Side-chain choices in a minibinder for an ArsR/SmtB family transcription factor

The starting design was a helical minibinder of 65 residues, seated against the helices of an ArsR/SmtB family transcription factor from Paracoccaceae. Every structure here was modelled, and every verdict on binding is a prediction drawn from the modelled interface, not a measurement.

Target sequence: MSHQHDTVFRSLSDPTRRAIFERLCLDGAQNVLALTEHAGISQPAVSKHLAVLKQAGLVSGRQEGRQTRYVANVEALAPLVDWTRTMSRFWDAKLDDLDDLLKRMDQ

Starting binder: SPFSEKERQMLSIFRKIKEEDPELFEKLKNAPSPPSALMVLLDTYGSGKGDEEIEDDLIEFMSQQ

Predicted starting complex, target first:
Amino acid sequence: MSHQHDTVFRSLSDPTRRAIFERLCLDGAQNVLALTEHAGISQPAVSKHLAVLKQAGLVSGRQEGRQTRYVANVEALAPLVDWTRTMSRFWDAKLDDLDDLLKRMDQ
Amino acid sequence: SPFSEKERQMLSIFRKIKEEDPELFEKLKNAPSPPSALMVLLDTYGSGKGDEEIEDDLIEFMSQQ
Repeated sequence: MSHQHDTVFRSLSDPTRRAIFERLCLDGAQNVLALTEHAGISQPAVSKHLAVLKQAGLVSGRQEGRQTRYVANVEALAPLVDWTRTMSRFWDAKLDDLDDLLKRMDQ
Repeated sequence: SPFSEKERQMLSIFRKIKEEDPELFEKLKNAPSPPSALMVLLDTYGSGKGDEEIEDDLIEFMSQQ
């Protein structure tokens, strides 16, 4: 769904939000308290970032007692991974020649 | 034409970036890898700080296979 792709790009524009997502990828399922321990921001701010990530499909939540445990959905990164894969093929061939490439495109 | 359709689309976006924000374009040109360039684009265009037309073009490009 193209709307979801839009949301992924915007959701990962914030460095703090990216760090939260990365922690879930590396450490597995976490609740807000555990994520806050190393976040450098308040727990309400962590909760707001998680809500944005959940809206984007980048995390899922499961209610566990009074807490929600969040899990990363790495498959949601597909649009960004596809971009880097495409650019790698182009970048390897053109890394130092972007200005020259733009000039040739105008011919 | 020596360029694929995706290459032309992305080069057109880079042309717009060069016209609208030459300093950002130099940063992208000097990025050591596509993941580094992606971070630059996210920080500028994903946050709403940059040109909206360029942001929309990037998102459309990334929505394609």

The binder's first helix lay against target Trp83, Met87, Phe90, Leu101, Leu102 and Met105. Its third and fourth helices covered target Phe9, Leu80 and Trp83, with the start of the third reaching Trp91. Salt bridges joined binder Lys18, Asp43 and Glu55 to target Asp99, Arg18 and Arg10, respectively. Each round tested a mutation on the incumbent, the best design up to that point.

Round 1 put arginine in place of binder Phe3, a loop residue resting on target Leu101 and Met105. The variant was predicted to bind worse. The arginine left that patch and lay beside target Arg89, so it probably traded a hydrophobic contact for repulsion between positive charges.

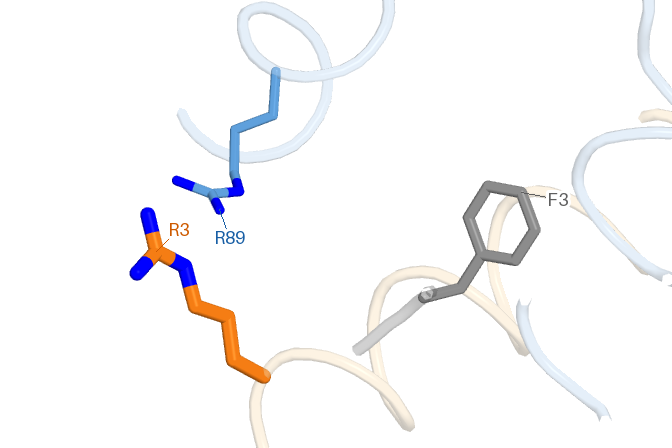
Arginine (orange) in place of binder Phe3 (gray), with target Arg89 (blue) and the old binder laid onto the new pose. The close-ups each come from a single predicted structure, whose polar contacts are dashed; a bond that most other predictions lack is treated as absent in the text.

Round 2 tried lysine in place of Arg15, which touched target Leu102 from the binder's first helix. The mutation was predicted to be neutral, and arginine stayed. Lysine kept the contact, plausibly because both side chains offer a long aliphatic stem and a positive tip.

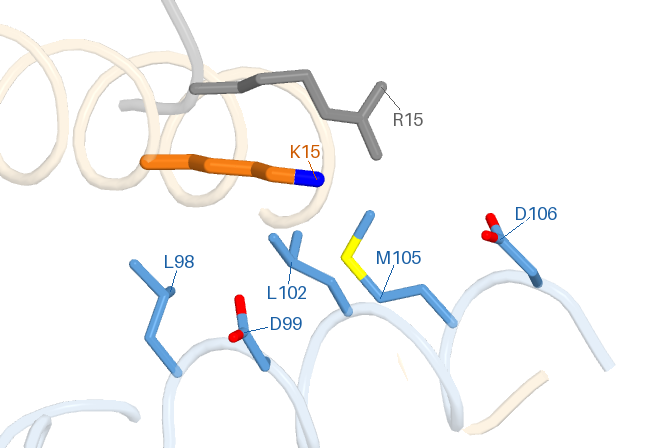
Lysine in place of binder Arg15, with target Leu98, Asp99, Leu102, Met105 and Asp106.

Round 3 introduced arginine in place of Ala31, a binder loop residue lying against target Trp91. The predicted loss was large. The complex could not be modelled reliably, so it is only an inference that a long, charged side chain fits poorly beside that indole ring.

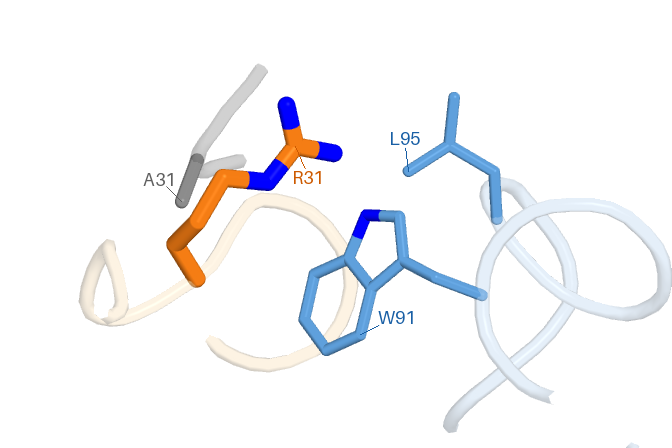
Arginine in place of binder Ala31, laid onto the earlier design's pose, with target Trp91 and Leu95.

In round 4, methionine went in place of Pro34, which began the binder's third helix and touched target Thr84, Met87, Ser88 and Trp91. The predicted effect was negative. No dependable pose emerged, though methionine may simply be too long for such an enclosed spot.

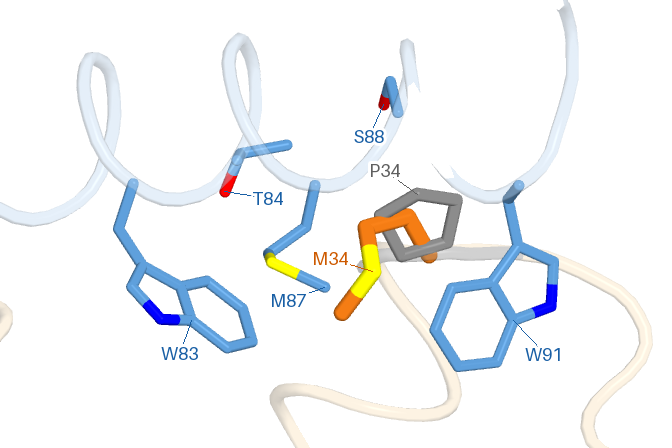
Methionine in place of binder Pro34, with target Trp83, Thr84, Met87, Ser88 and Trp91.

Round 5 put alanine in place of Gly46, whose backbone, in the binder's third helix, hydrogen-bonded to target Ser13. This design was expected to be a weaker binder. Alanine touched target Phe9 and Ser13 but lacked the hydrogen bond, suggesting that even a methyl group disturbed the close approach of the helices.

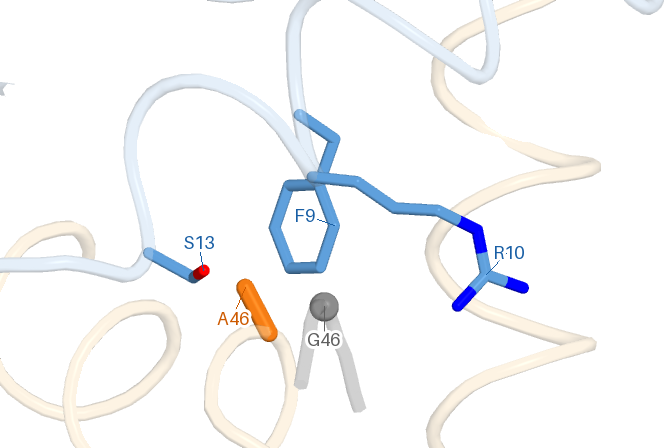
Alanine in place of binder Gly46, with target Phe9, Arg10 and Ser13.

Round 6 tested lysine in place of Leu11, which reached from the binder's first helix to target Phe90, Leu101 and Met105. The mutation was predicted to be deleterious. Its contacts were uncertain, but burying a charge among those nonpolar side chains would likely be costly.

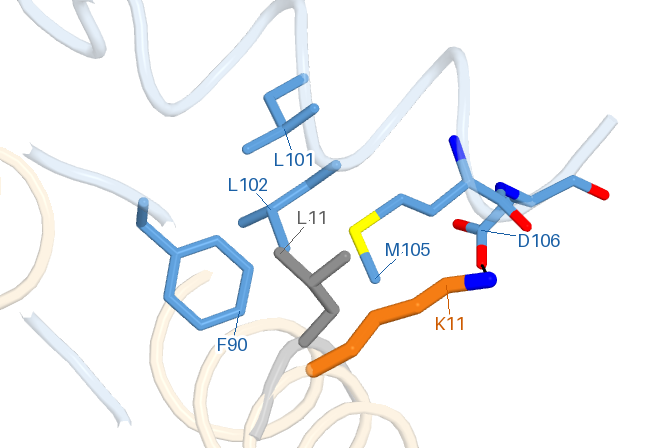
Lysine in place of binder Leu11, with target Phe90, Leu101, Leu102, Met105 and Asp106.

Round 7 used phenylalanine in place of binder Gly46, the backbone partner of target Ser13. The result was a predicted loss, with no trustworthy placement of the binder. Taken with the alanine result, it suggested that this position had little room for a side chain.

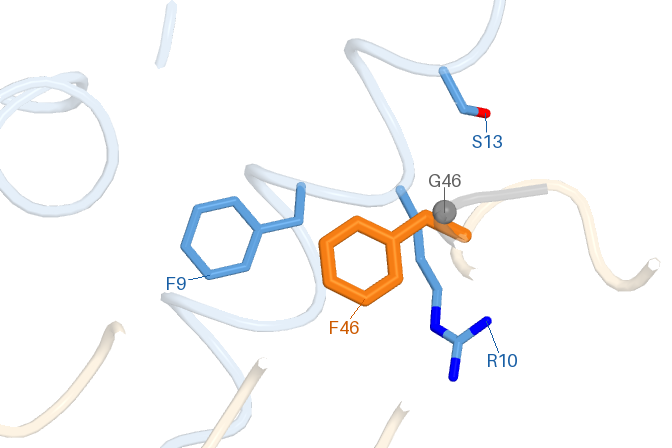
Phenylalanine in place of binder Gly46, with target Phe9, Arg10 and Ser13.

Round 8 put phenylalanine in place of Leu58, a residue in the binder's fourth helix with no consistent target contact. The variant was predicted to bind worse. The new ring reached target Trp83, and binder Phe61 picked up target Thr86. These added contacts did not explain the loss, although the ring may have strained the binder's own packing.

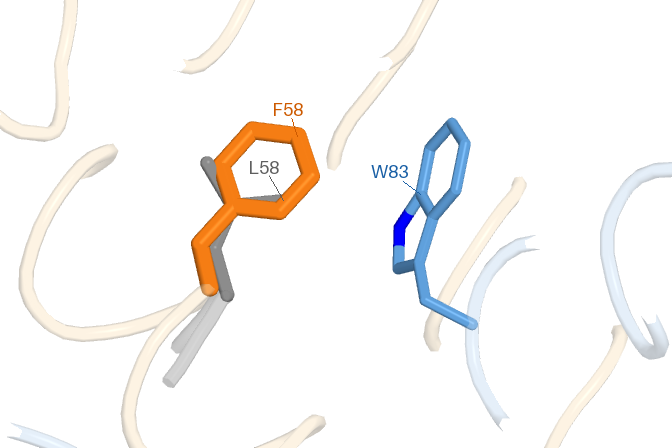
Phenylalanine in place of binder Leu58, with target Trp83.

Round 9 tried isoleucine in place of Leu38, which met target Leu80 and Trp83 from the binder's third helix. The predicted effect was strongly negative, and the binding arrangement was left unresolved. The two residues are isomers, so shape was the likely issue: isoleucine branches next to the backbone and fills space differently in a helix.

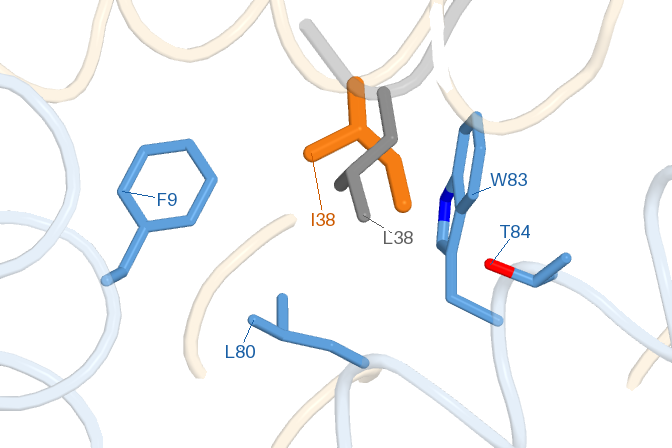
Isoleucine in place of binder Leu38, with target Phe9, Leu80, Trp83 and Thr84.

In round 10, arginine went in place of Phe61, which leaned on target Trp83 from the binder's fourth helix. This design was expected to be a much weaker binder. The model was too uncertain to assign contacts, but a flexible, charged side chain was presumably a poor substitute for a ring in this hydrophobic cluster.

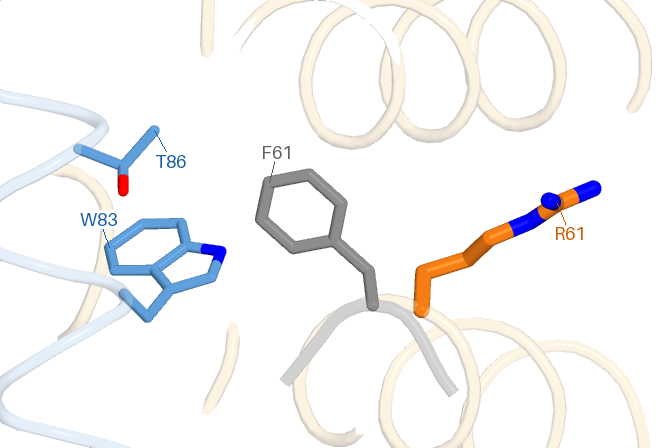
Arginine in place of binder Phe61, with target Trp83 and Thr86.

Round 11 introduced threonine in place of binder Leu11, the neighbour of target Phe90, Leu101 and Met105. A predicted loss followed. Threonine touched target Leu98, Leu102 and Met105 but no longer reached Phe90 or Leu101. Along with the lysine result, this pointed to a need for a sizeable, fully nonpolar side chain.

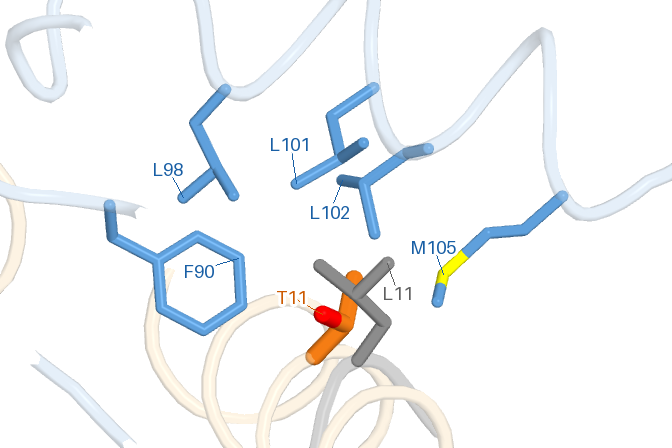
Threonine in place of binder Leu11, with target Phe90, Leu98, Leu101, Leu102 and Met105.

Round 12 tested methionine in place of Ser33, a binder loop residue that only grazed target Trp91. The variant was predicted to bind far worse, and there were no reliable contacts to say why. Serine just ahead of a helix often caps it, so a lost cap and added bulk were both possible causes.

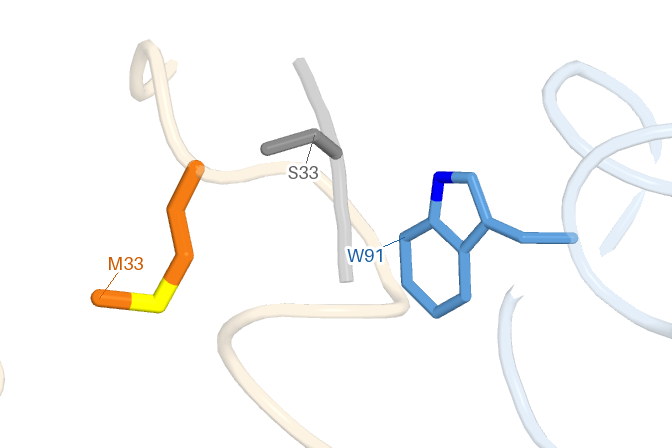
Methionine in place of binder Ser33, laid onto the earlier design's pose, with target Trp91.

Round 13 put leucine in place of Met10, which contacted target Trp83 from the binder's first helix. The mutation was predicted to be deleterious. The pose was uncertain; perhaps the unbranched, flexible methionine could settle against the ring in a way leucine could not.

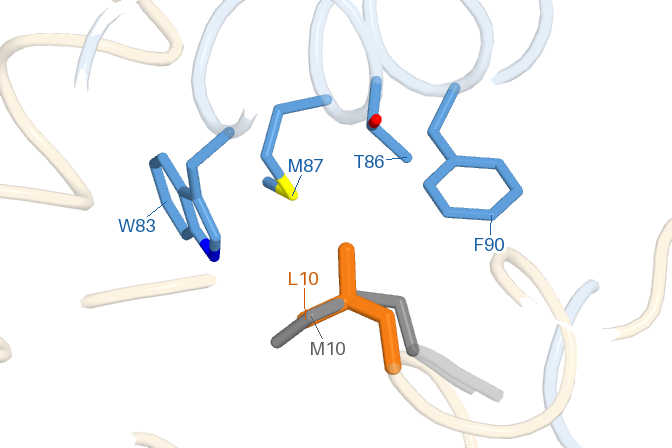
Leucine in place of binder Met10, with target Trp83, Thr86, Met87 and Phe90.

Round 14 tried phenylalanine in place of binder Leu38, which sat against target Leu80 and Trp83. The predicted effect was negative. The ring kept both partners and added target Phe9, while binder Leu42 gained target Leu12. However, binder Tyr45 and Met62 both came off target Phe9, so the larger residue may have displaced its neighbours. As with isoleucine, hydrophobicity seemed insufficient without leucine's shape.

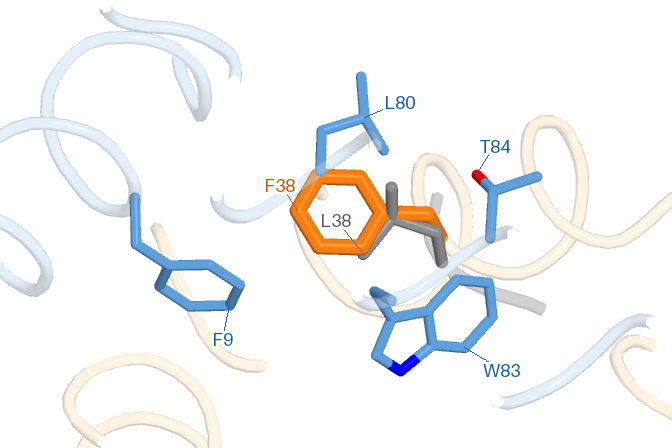
Phenylalanine in place of binder Leu38, with target Phe9, Leu80, Trp83 and Thr84.

In round 15, glutamine went in place of Ser47, which brushed target Ser13 from the binder's third helix. Predicted binding was essentially unchanged, and the starting design remained the incumbent. Glutamine lay against target Ser13 and hydrogen-bonded to its backbone, while binder Leu11 and Ala37 gained target Leu102 and Trp83, respectively. The new hydrogen bond may have done little more than replace one with water.

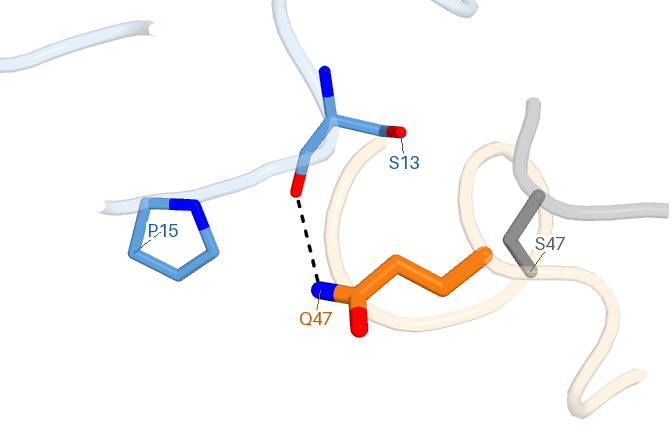
Glutamine in place of binder Ser47, with target Ser13 and Pro15.

Round 16 put alanine in place of binder Pro34, which was surrounded by target Thr84, Met87, Ser88 and Trp91. The predicted gain was large, and the variant became the incumbent. Alanine kept only target Thr84 and Trp91, but contacts also changed along the binder's first helix. There, Leu11 gained target Leu102, Phe14 moved from target Met87 to Phe90, and Arg15 hydrogen-bonded to the backbone of target Leu102. Since methionine had also removed the proline without benefit, small size was the likelier explanation, perhaps letting the whole binder seat differently.

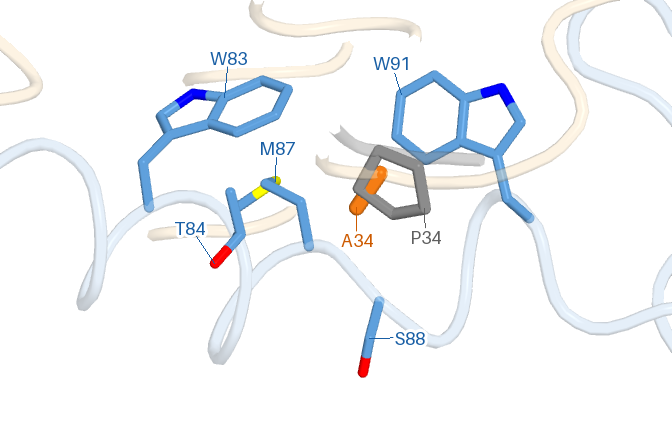
Alanine in place of binder Pro34, with target Trp83, Thr84, Met87, Ser88 and Trp91.

Round 17, built on the Ala34 design, used phenylalanine in place of Tyr45, which touched target Phe9 from the binder's third helix. The mutation was predicted to be beneficial and was carried forward. The ring stayed on target Phe9, and contacts were gained between binder Ala34 and target Met87, binder Leu42 and target Ser13, and binder Ser63 and target His5. Dropping the hydroxyl probably suited the nonpolar surroundings. The hydrogen bond from binder Gly46 to target Ser13 disappeared, which suggested that glycine's size mattered more than that bond.

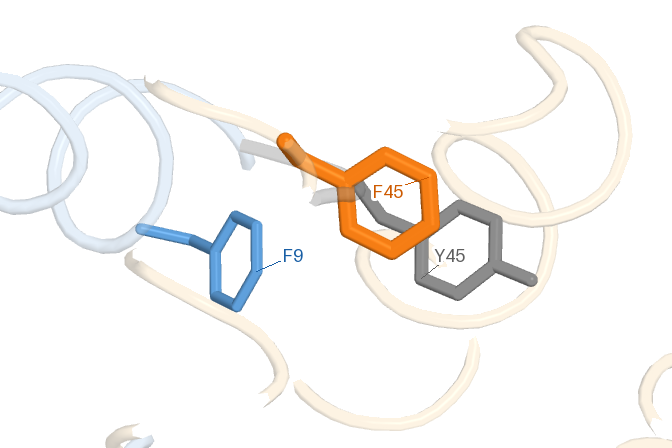
Phenylalanine in place of binder Tyr45, with target Phe9.

Round 18 tested methionine in place of Phe14, in the binder's first helix, which in the incumbent lay among target Phe90, Trp91 and Leu98. The variant was predicted to bind worse. Methionine touched target Leu95 instead, binder Arg15 lost its hydrogen bond to target Leu102, and binder Phe25 came off target Asp99. The ring had probably anchored this region through aromatic packing.

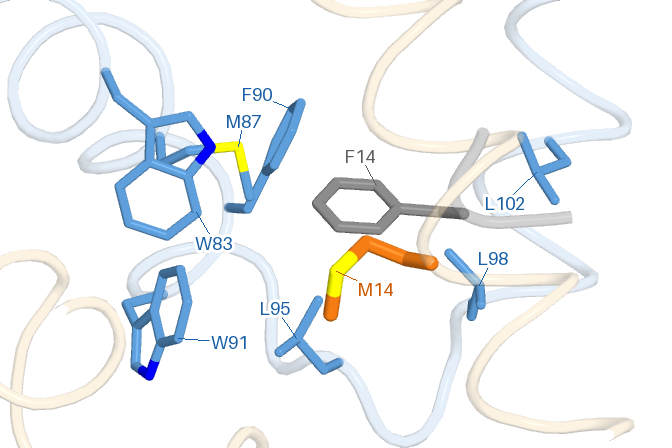
Methionine in place of binder Phe14, with target residues including Phe90, Trp91, Leu95 and Leu98.

Round 19 put glutamate in place of binder Ala34, by then in contact with target Thr84, Met87 and Ser88. The predicted loss was large. Glutamate kept those partners and added target Trp91, but its charge came close to target Asp92. Binder Leu28 lost a backbone hydrogen bond to target Trp91, and binder Pro35 and Leu38 left target Thr84. New contacts from binder Pro2, Phe14 and Ile59 to target Arg89, Met87 and Thr7, respectively, did not compensate. Bulk was a likely cause, as with methionine here, compounded by charge repulsion.

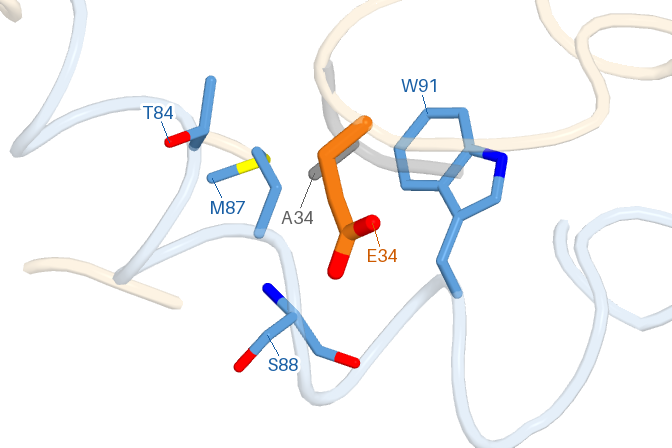
Glutamate in place of binder Ala34, with target Thr84, Met87, Ser88 and Trp91.

The best design overall came from round 17 and carried alanine in place of Pro34 and phenylalanine in place of Tyr45. It was predicted to bind far better than the starting design, and its interface was modelled with confidence.

Final binder: SPFSEKERQMLSIFRKIKEEDPELFEKLKNAPSAPSALMVLLDTFGSGKGDEEIEDDLIEFMSQQ

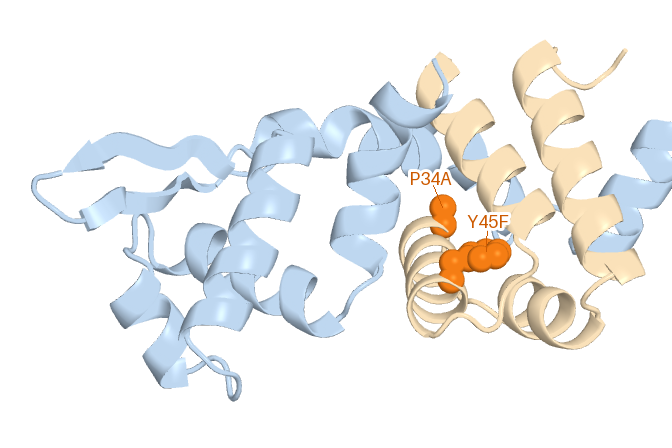
The whole final complex, with the target pale blue, the binder pale orange, and binder Ala34 and Phe45 as orange spheres.

For this target, the predictions favored a closely fitted hydrophobic surface. Binder Met10, Leu38 and Phe61 gathered around target Trp83, and each was preferred to the replacements tried, even similar ones. Target Phe9 was better served by phenylalanine than tyrosine at binder position 45. The target stretch from Phe90 to Met105 called for large nonpolar partners, supplied by binder Phe3, Leu11 and Phe14. Salt bridges to target Arg10, Arg18, Arg89, Asp99 and Asp106 accompanied this packing in the final model, though their contribution went largely untested.

The predictions also favored small residues where the chains came close: alanine at binder position 34 above all, along with Ala31, Ser33 and Gly46. Lysine at binder position 15 and glutamine at 47 were tolerated without predicted benefit. The things to avoid were bulk at the tight positions, charges in the hydrophobic patches, like charges near target Arg89 or Asp92, and larger rings at binder positions 38 and 58, which added contacts yet lowered predicted binding.